# Binder mutations against the SIS domain of glutamine--fructose-6-phosphate aminotransferase

The target is the SIS domain of glutamine--fructose-6-phosphate aminotransferase [isomerizing] from Wigglesworthia glossinidia brevipalpis.

Target sequence: FNKTIKYIKHIKLVACGSSYNSAMVSKYWFEKFAGLSCNIEIASEFCYRKIVICKNSLLIFLSQSGETADILSALRLIKKFNYVFSISICNTPESSLIRESEISILTHAGVEISVASTKTFTTQLTALLMLISHICYIRKI

Starting minibinder: SSPVERMFRGEGKWSPSELREMFKTMMLEGLRTYRGSVAKNLNTPRNRRLYRFVTKVIRELEAAQ

All structures and binding changes here come from a computational model that predicts and assesses interfaces, and none is measured.

## 1. F8L/L31M/K56L

In the starting binder, F8 in helix 1 rests on target S133, L31 in helix 2 on target F121 and L125, and K56 in helix 3 on target T118. Predicted summary for F8L/L31M/K56L: a setback. The model cannot place this candidate reliably, and no single mutation can be blamed. The starting design remains the current lead.

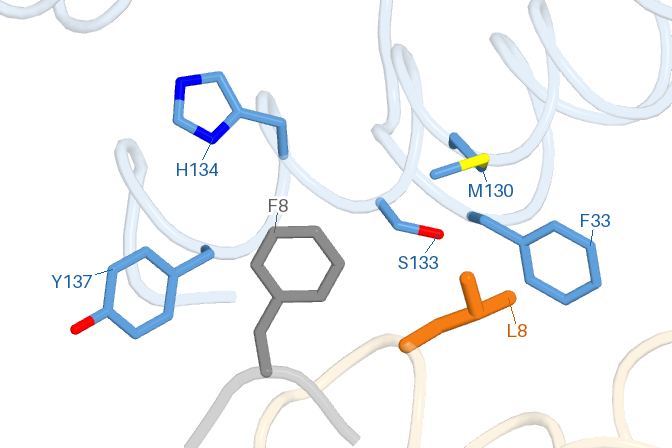
F8L overlaid on the earlier pose near target F33 and S133, with the old side chain gray, the new one orange and target residues blue. Throughout, dashed lines are the polar contacts of just the one model drawn; the text follows the consensus of the predictions, so the two can differ.

## 2. M27K/T33D/Y34F

Along binder helix 2, M27 contacts target W29, T122, L125 and L129, and T33 meets target Y28. Binder Y34 lies against target N21, M24 and V25, hydrogen bonding to the first. After M27K/T33D/Y34F, the binder is predicted to bind more loosely. No dependable pose emerges. Placing lysine in a largely nonpolar patch is one plausible cost.

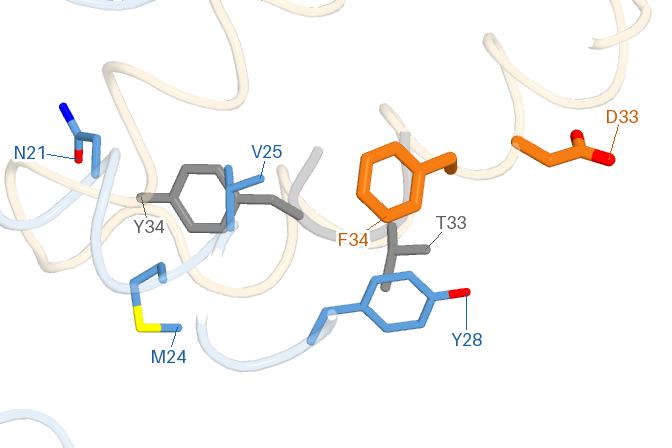
Y34F and T33D overlaid on the earlier pose, with target N21, M24, V25 and Y28.

## 3. E5I

Binder E5, in helix 1, only grazes target I141. For the E5I variant, the modelled interface binds about the same. Isoleucine merely brushes target F33, so probably neither side chain contributes much. The mutation is not kept.

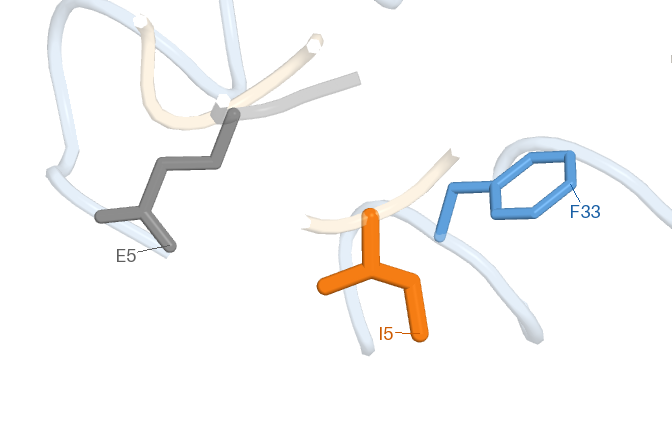
E5I beside target F33, with the old binder overlaid on the new pose.

## 4. F8L/Y34F/E60F

Binder F8 contacts target S133, Y34 hydrogen bonds to target N21, and E60 in helix 3 hardly reaches target T118. Predicted summary for F8L/Y34F/E60F: a setback. The pose is uncertain. Phenylalanine lacks tyrosine's hydroxyl and may forfeit the hydrogen bond, though that change is not isolated.

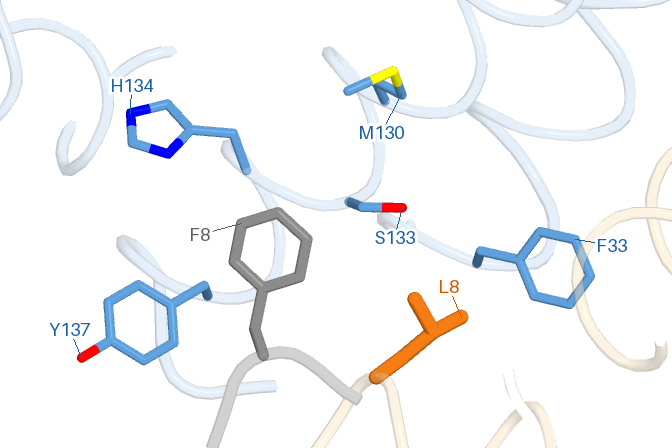
F8L overlaid on the earlier pose near target M130, S133 and H134.

## 5. V4Y/G30T/F53R

Binder V4 in helix 1 touches target S133, while G30 in helix 2 skims target V25, Y28 and W29. Binder F53 in helix 3 rests against target S117, T118 and F121. After V4Y/G30T/F53R, binding is expected to loosen. With no trustworthy pose, crowding from larger residues and a poorly accommodated arginine are only possibilities.

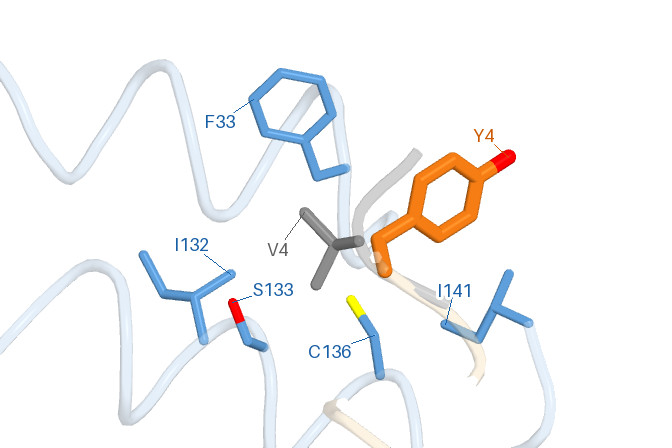
V4Y overlaid on the earlier pose near target F33, S133 and C136.

## 6. G30M/T33F/E60T

Binder G30 sits close to target V25, Y28 and W29, T33 leans on target Y28, and E60 grazes target T118. For the G30M/T33F/E60T variant, the interface is predicted to bind worse. The model settles on no clear arrangement. Methionine may not fit where glycine sits, which could mask any benefit from the other mutations.

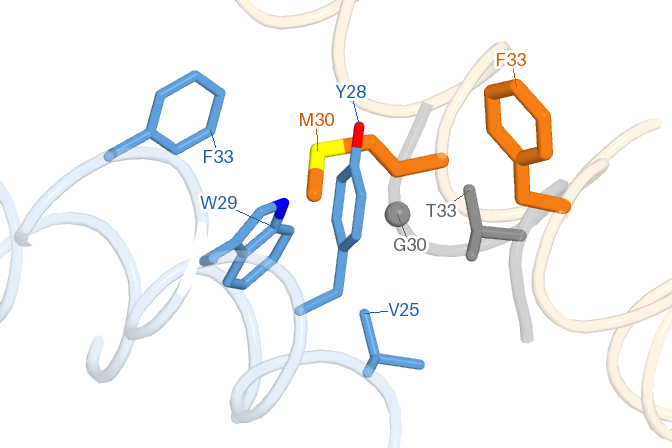
G30M and T33F overlaid on the earlier pose, with target V25, Y28 and W29.

## 7. E5P/F8N/E60N

Binder F8 contacts target S133, whereas E5 and E60 only brush target I141 and T118, respectively. Predicted summary for E5P/F8N/E60N: a neutral change. Binder P5 and N8 make no lasting contact, N60 stays marginal, and M27 loses target T122. The ring at binder position 8 thus seems dispensable here. The starting design still leads.

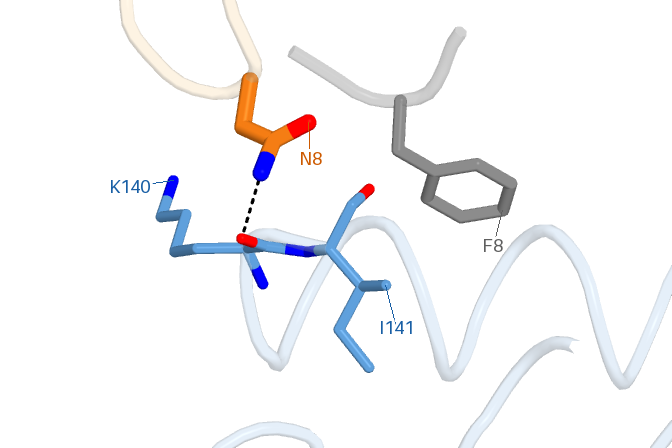
F8N with target K140 and I141, the old binder overlaid on the new pose.

## 8. F53L

Binder F53 lies against target S117, T118 and F121. After F53L, the binder is predicted to hold more loosely, and its placement becomes uncertain. Leucine is also hydrophobic, so the ring's size or flat shape probably matters.

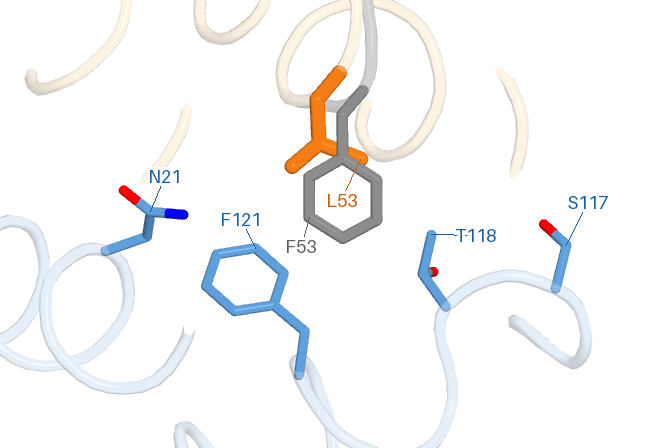
F53L with target N21, S117, T118 and F121.

## 9. T33W

Binder T33 contacts only target Y28. For the T33W variant, the modelled interface binds far better. Tryptophan keeps that contact and adds target M24, although binder F53 loses target S117. The broad indole probably covers nonpolar surface that threonine cannot reach. This candidate becomes the current lead.

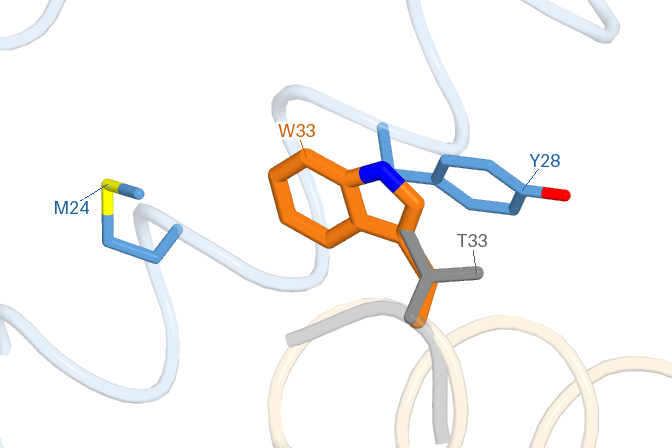
T33W with target M24 and Y28.

## 10. E5T/M7F/M26V

In the current lead, E5 and M7 of helix 1 have no stable target contact. Binder M26 in helix 2 touches target F33 and L129 and makes a backbone hydrogen bond to target W29. Predicted summary for E5T/M7F/M26V: an improvement.

Binder T5 stays free, while F7 reaches target S133. Binder V26 keeps the hydrogen bond and target L129, and exchanges packing on target F33 for W29. Binder F8 gains target L129, and binder F23 loses target M130. The rearranged packing may explain the gain, but the mutations cannot be separated. All three carry forward.

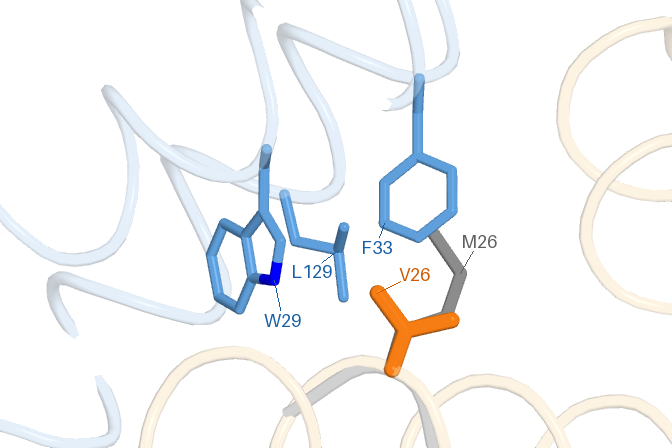
M26V with target W29, F33 and L129.

## 11. F8V/F23V/L31I

Binder F8 now contacts target F33, L129, S133 and C136. In binder helix 2, F23 meets target L129, and L31 meets target F121 and L125. After F8V/F23V/L31I, the binder is predicted to bind tighter.

Binder V8 retains target F33 and L129 and forms a backbone hydrogen bond to target S133. Binder I31 keeps leucine's partners, while V23 disengages. Binder T5 now touches target F33, and binder R9 hydrogen bonds to that residue's backbone and contacts target C136. Smaller side chains may let helix 1 settle more favorably, outweighing three losses: binder V4 against target F33, binder M27 against target L129, and the backbone bond of binder V26. This candidate becomes the current lead.

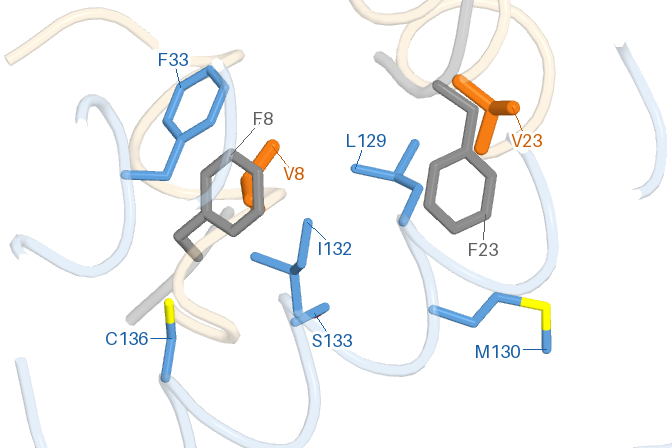
F8V and F23V with target F33, L129, S133 and C136.

## 12. G30L

Binder G30 makes only glancing contact with target V25, Y28 and W29. For the G30L variant, the interface is predicted to bind far worse. Leucine reaches target W29 and F33, and binder M27 and W33 add contacts. However, binder V26 loses target W29, and binder E29 loses its hydrogen bond to target Y28 and its salt bridge with target K32. Glycine probably allows a close fit that larger residues disturb, consistent with candidates 5 and 6. An apparent gap is not always worth filling.

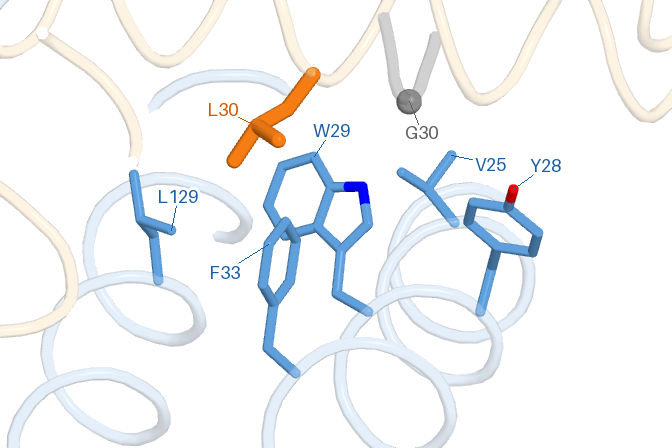
G30L with target V25, Y28, W29 and F33.

## 13. R9E/V26L/L50F

Binder R9 bonds to the backbone of target F33 and touches target C136 and I141. Binder V26 contacts target W29 and L129, and L50 in binder helix 3 meets target N21. Predicted summary for R9E/V26L/L50F: a large setback.

Binder E9 disengages, and T5 and V8 lose their packing. Binder L26 trades packing on target W29 for a backbone hydrogen bond, while F50 still meets target N21. Glutamate's side chain cannot donate hydrogen bonds as arginine's does, which may unsettle helix 1 despite new contacts from binder P3 and V4.

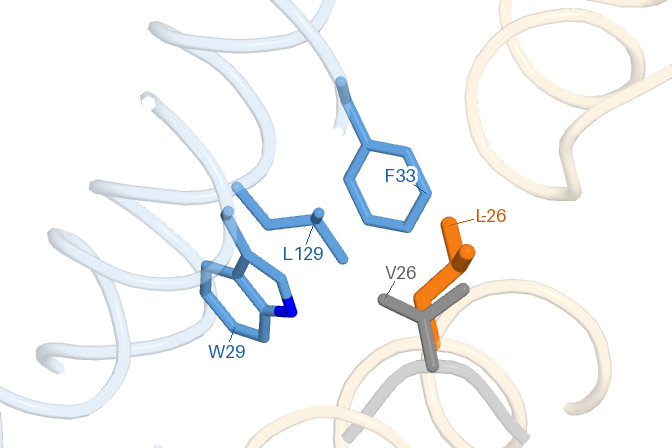
V26L with target W29, F33 and L129.

## 14. Y34N

Binder Y34 covers target N21, M24 and V25 and hydrogen bonds to that asparagine. After Y34N, binding is expected to be far looser. The model finds no convincing pose. The new side chain is polar but probably too short to replace tyrosine's reach and packing.

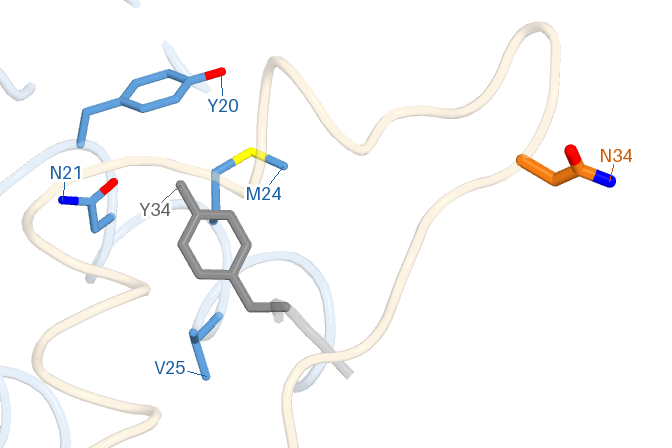
Y34N overlaid on the earlier pose, with target Y20, N21, M24 and V25.

## 15. F7S/E11D/E60V

In the current lead, F7 just brushes target S133, and loop residue E11 grazes target I141. Binder E60 now lies against target T118 and hydrogen bonds to it. For the F7S/E11D/E60V variant, the modelled interface binds far worse. None of the new residues holds a contact, and binder T5 and V8 lose their packing. The cost may come from helix 1, the lost hydrogen bond or both.

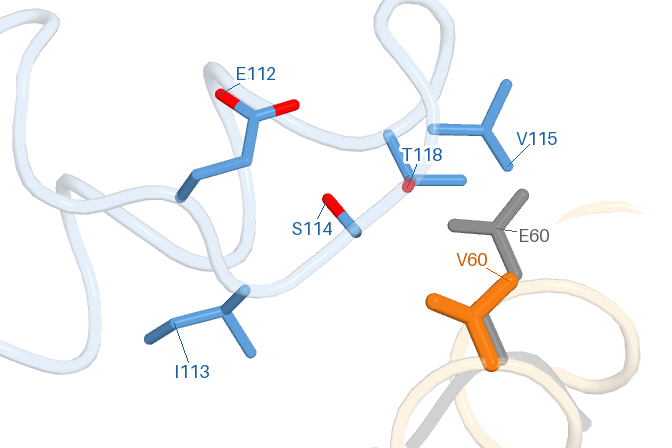
E60V with target S114, V115 and T118.

## 16. T5I/E29P/K56G

Binder T5 touches target F33, and binder K56 touches target T118. Binder E29 in helix 2 packs and hydrogen bonds with target Y28 and forms a salt bridge with target K32. Predicted summary for T5I/E29P/K56G: a large setback.

All three positions disengage and the binder shifts. Its V8 loses its contacts, while its M27 and L61 gain target T126 and T122, respectively. Proline and glycine both tend to destabilize helices, which may compound the loss of polar bonds.

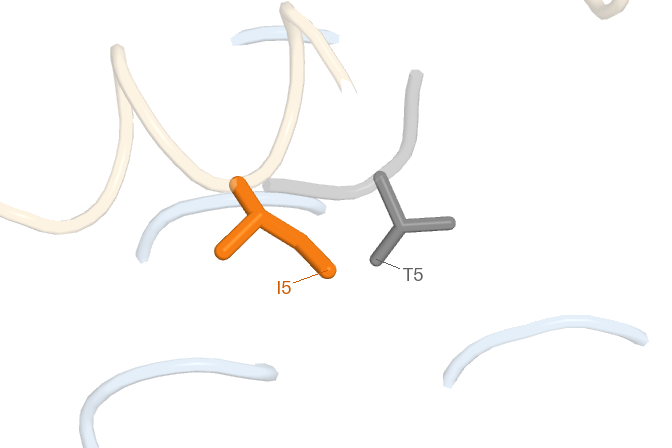
T5I with the old binder overlaid on the new pose and no target residue near enough to draw.

## 17. G10H/F53Q/V57Q

Binder loop residue G10 skims target S133 and Y137. In binder helix 3, F53 and V57 share target T118 and F121, and F53 also reaches target S117. After G10H/F53Q/V57Q, the binder is predicted to bind far more loosely. Binder H10 and Q53 have no lasting contacts, though Q57 keeps valine's partners. Binder V8 loses target L129 as binder V4 gains target F33. Losing the aromatic ring probably contributes, as F53L suggests.

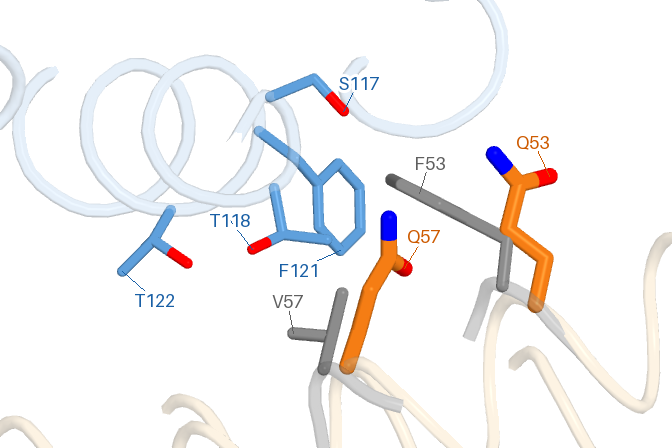
V57Q and F53Q with target S117, T118, F121 and T122.

## 18. V8Y/R9M/W33M

Binder V8 and R9 hold helix 1 against target F33, L129, S133, C136 and I141, while binder W33 spans target M24 and Y28. For the V8Y/R9M/W33M variant, the interface is predicted to bind far worse.

The pose moves: binder Y8 meets target S133, H134 and Y137, hydrogen bonding to the histidine, and binder M9 touches only target Y137. Binder M33 keeps target Y28 but loses M24. A displaced helix 1 and the missing indole may both contribute.

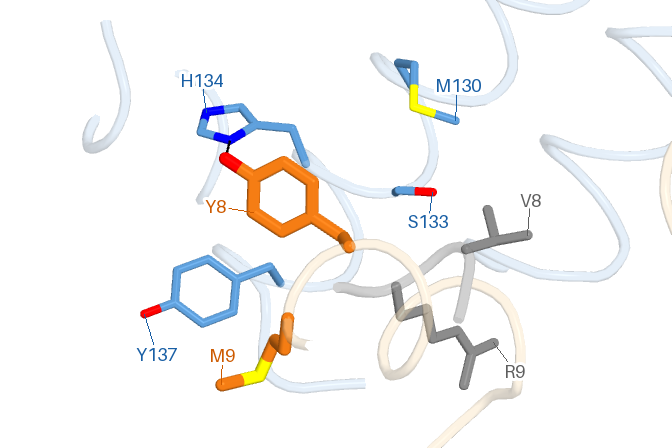
V8Y and R9M with target S133, H134 and Y137, the old binder overlaid on the new pose.

## The top-ranked design and what the target wants

Candidate 11 ranks highest, combining E5T/M7F/F8V/F23V/M26V/L31I/T33W. Its interface is modelled with confidence, and its predicted binding is far better than the start's.

Final sequence: SSPVTRFVRGEGKWSPSELREMVKTVMLEGIRWYRGSVAKNLNTPRNRRLYRFVTKVIRELEAAQ

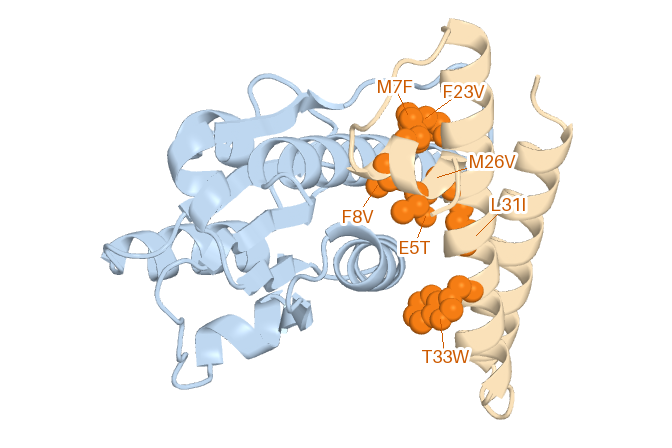
The whole final complex, with the target pale blue, the binder pale orange and side chains that differ from the start as orange spheres.

On binder helix 2, the predictions favor two large aromatics: W33 against target M24 and Y28, and Y34 against target N21, M24 and V25. Single mutations support both, as well as glycine at binder position 30. Nonpolar binder V26, M27 and I31 cover the patch around target W29, F121, L125 and L129, while acidic binder E29 pairs with target Y28 and K32.

On binder helix 3, they favor aromatic F53 beside V57 against target T118 and F121, with binder K56 and E60 also engaging the threonine. On binder helix 1, they favor compact T5 and V8 against target F33, with R9 donating a hydrogen bond to its backbone. Of these, only F53 has support from an isolated mutation.

The predictions argue against adding bulk at binder position 30 or removing the rings at 33, 34 and 53. More tentatively, they disfavor charge at binder position 27, an acid at 9, and proline or glycine replacing the contact residues at 29 and 56.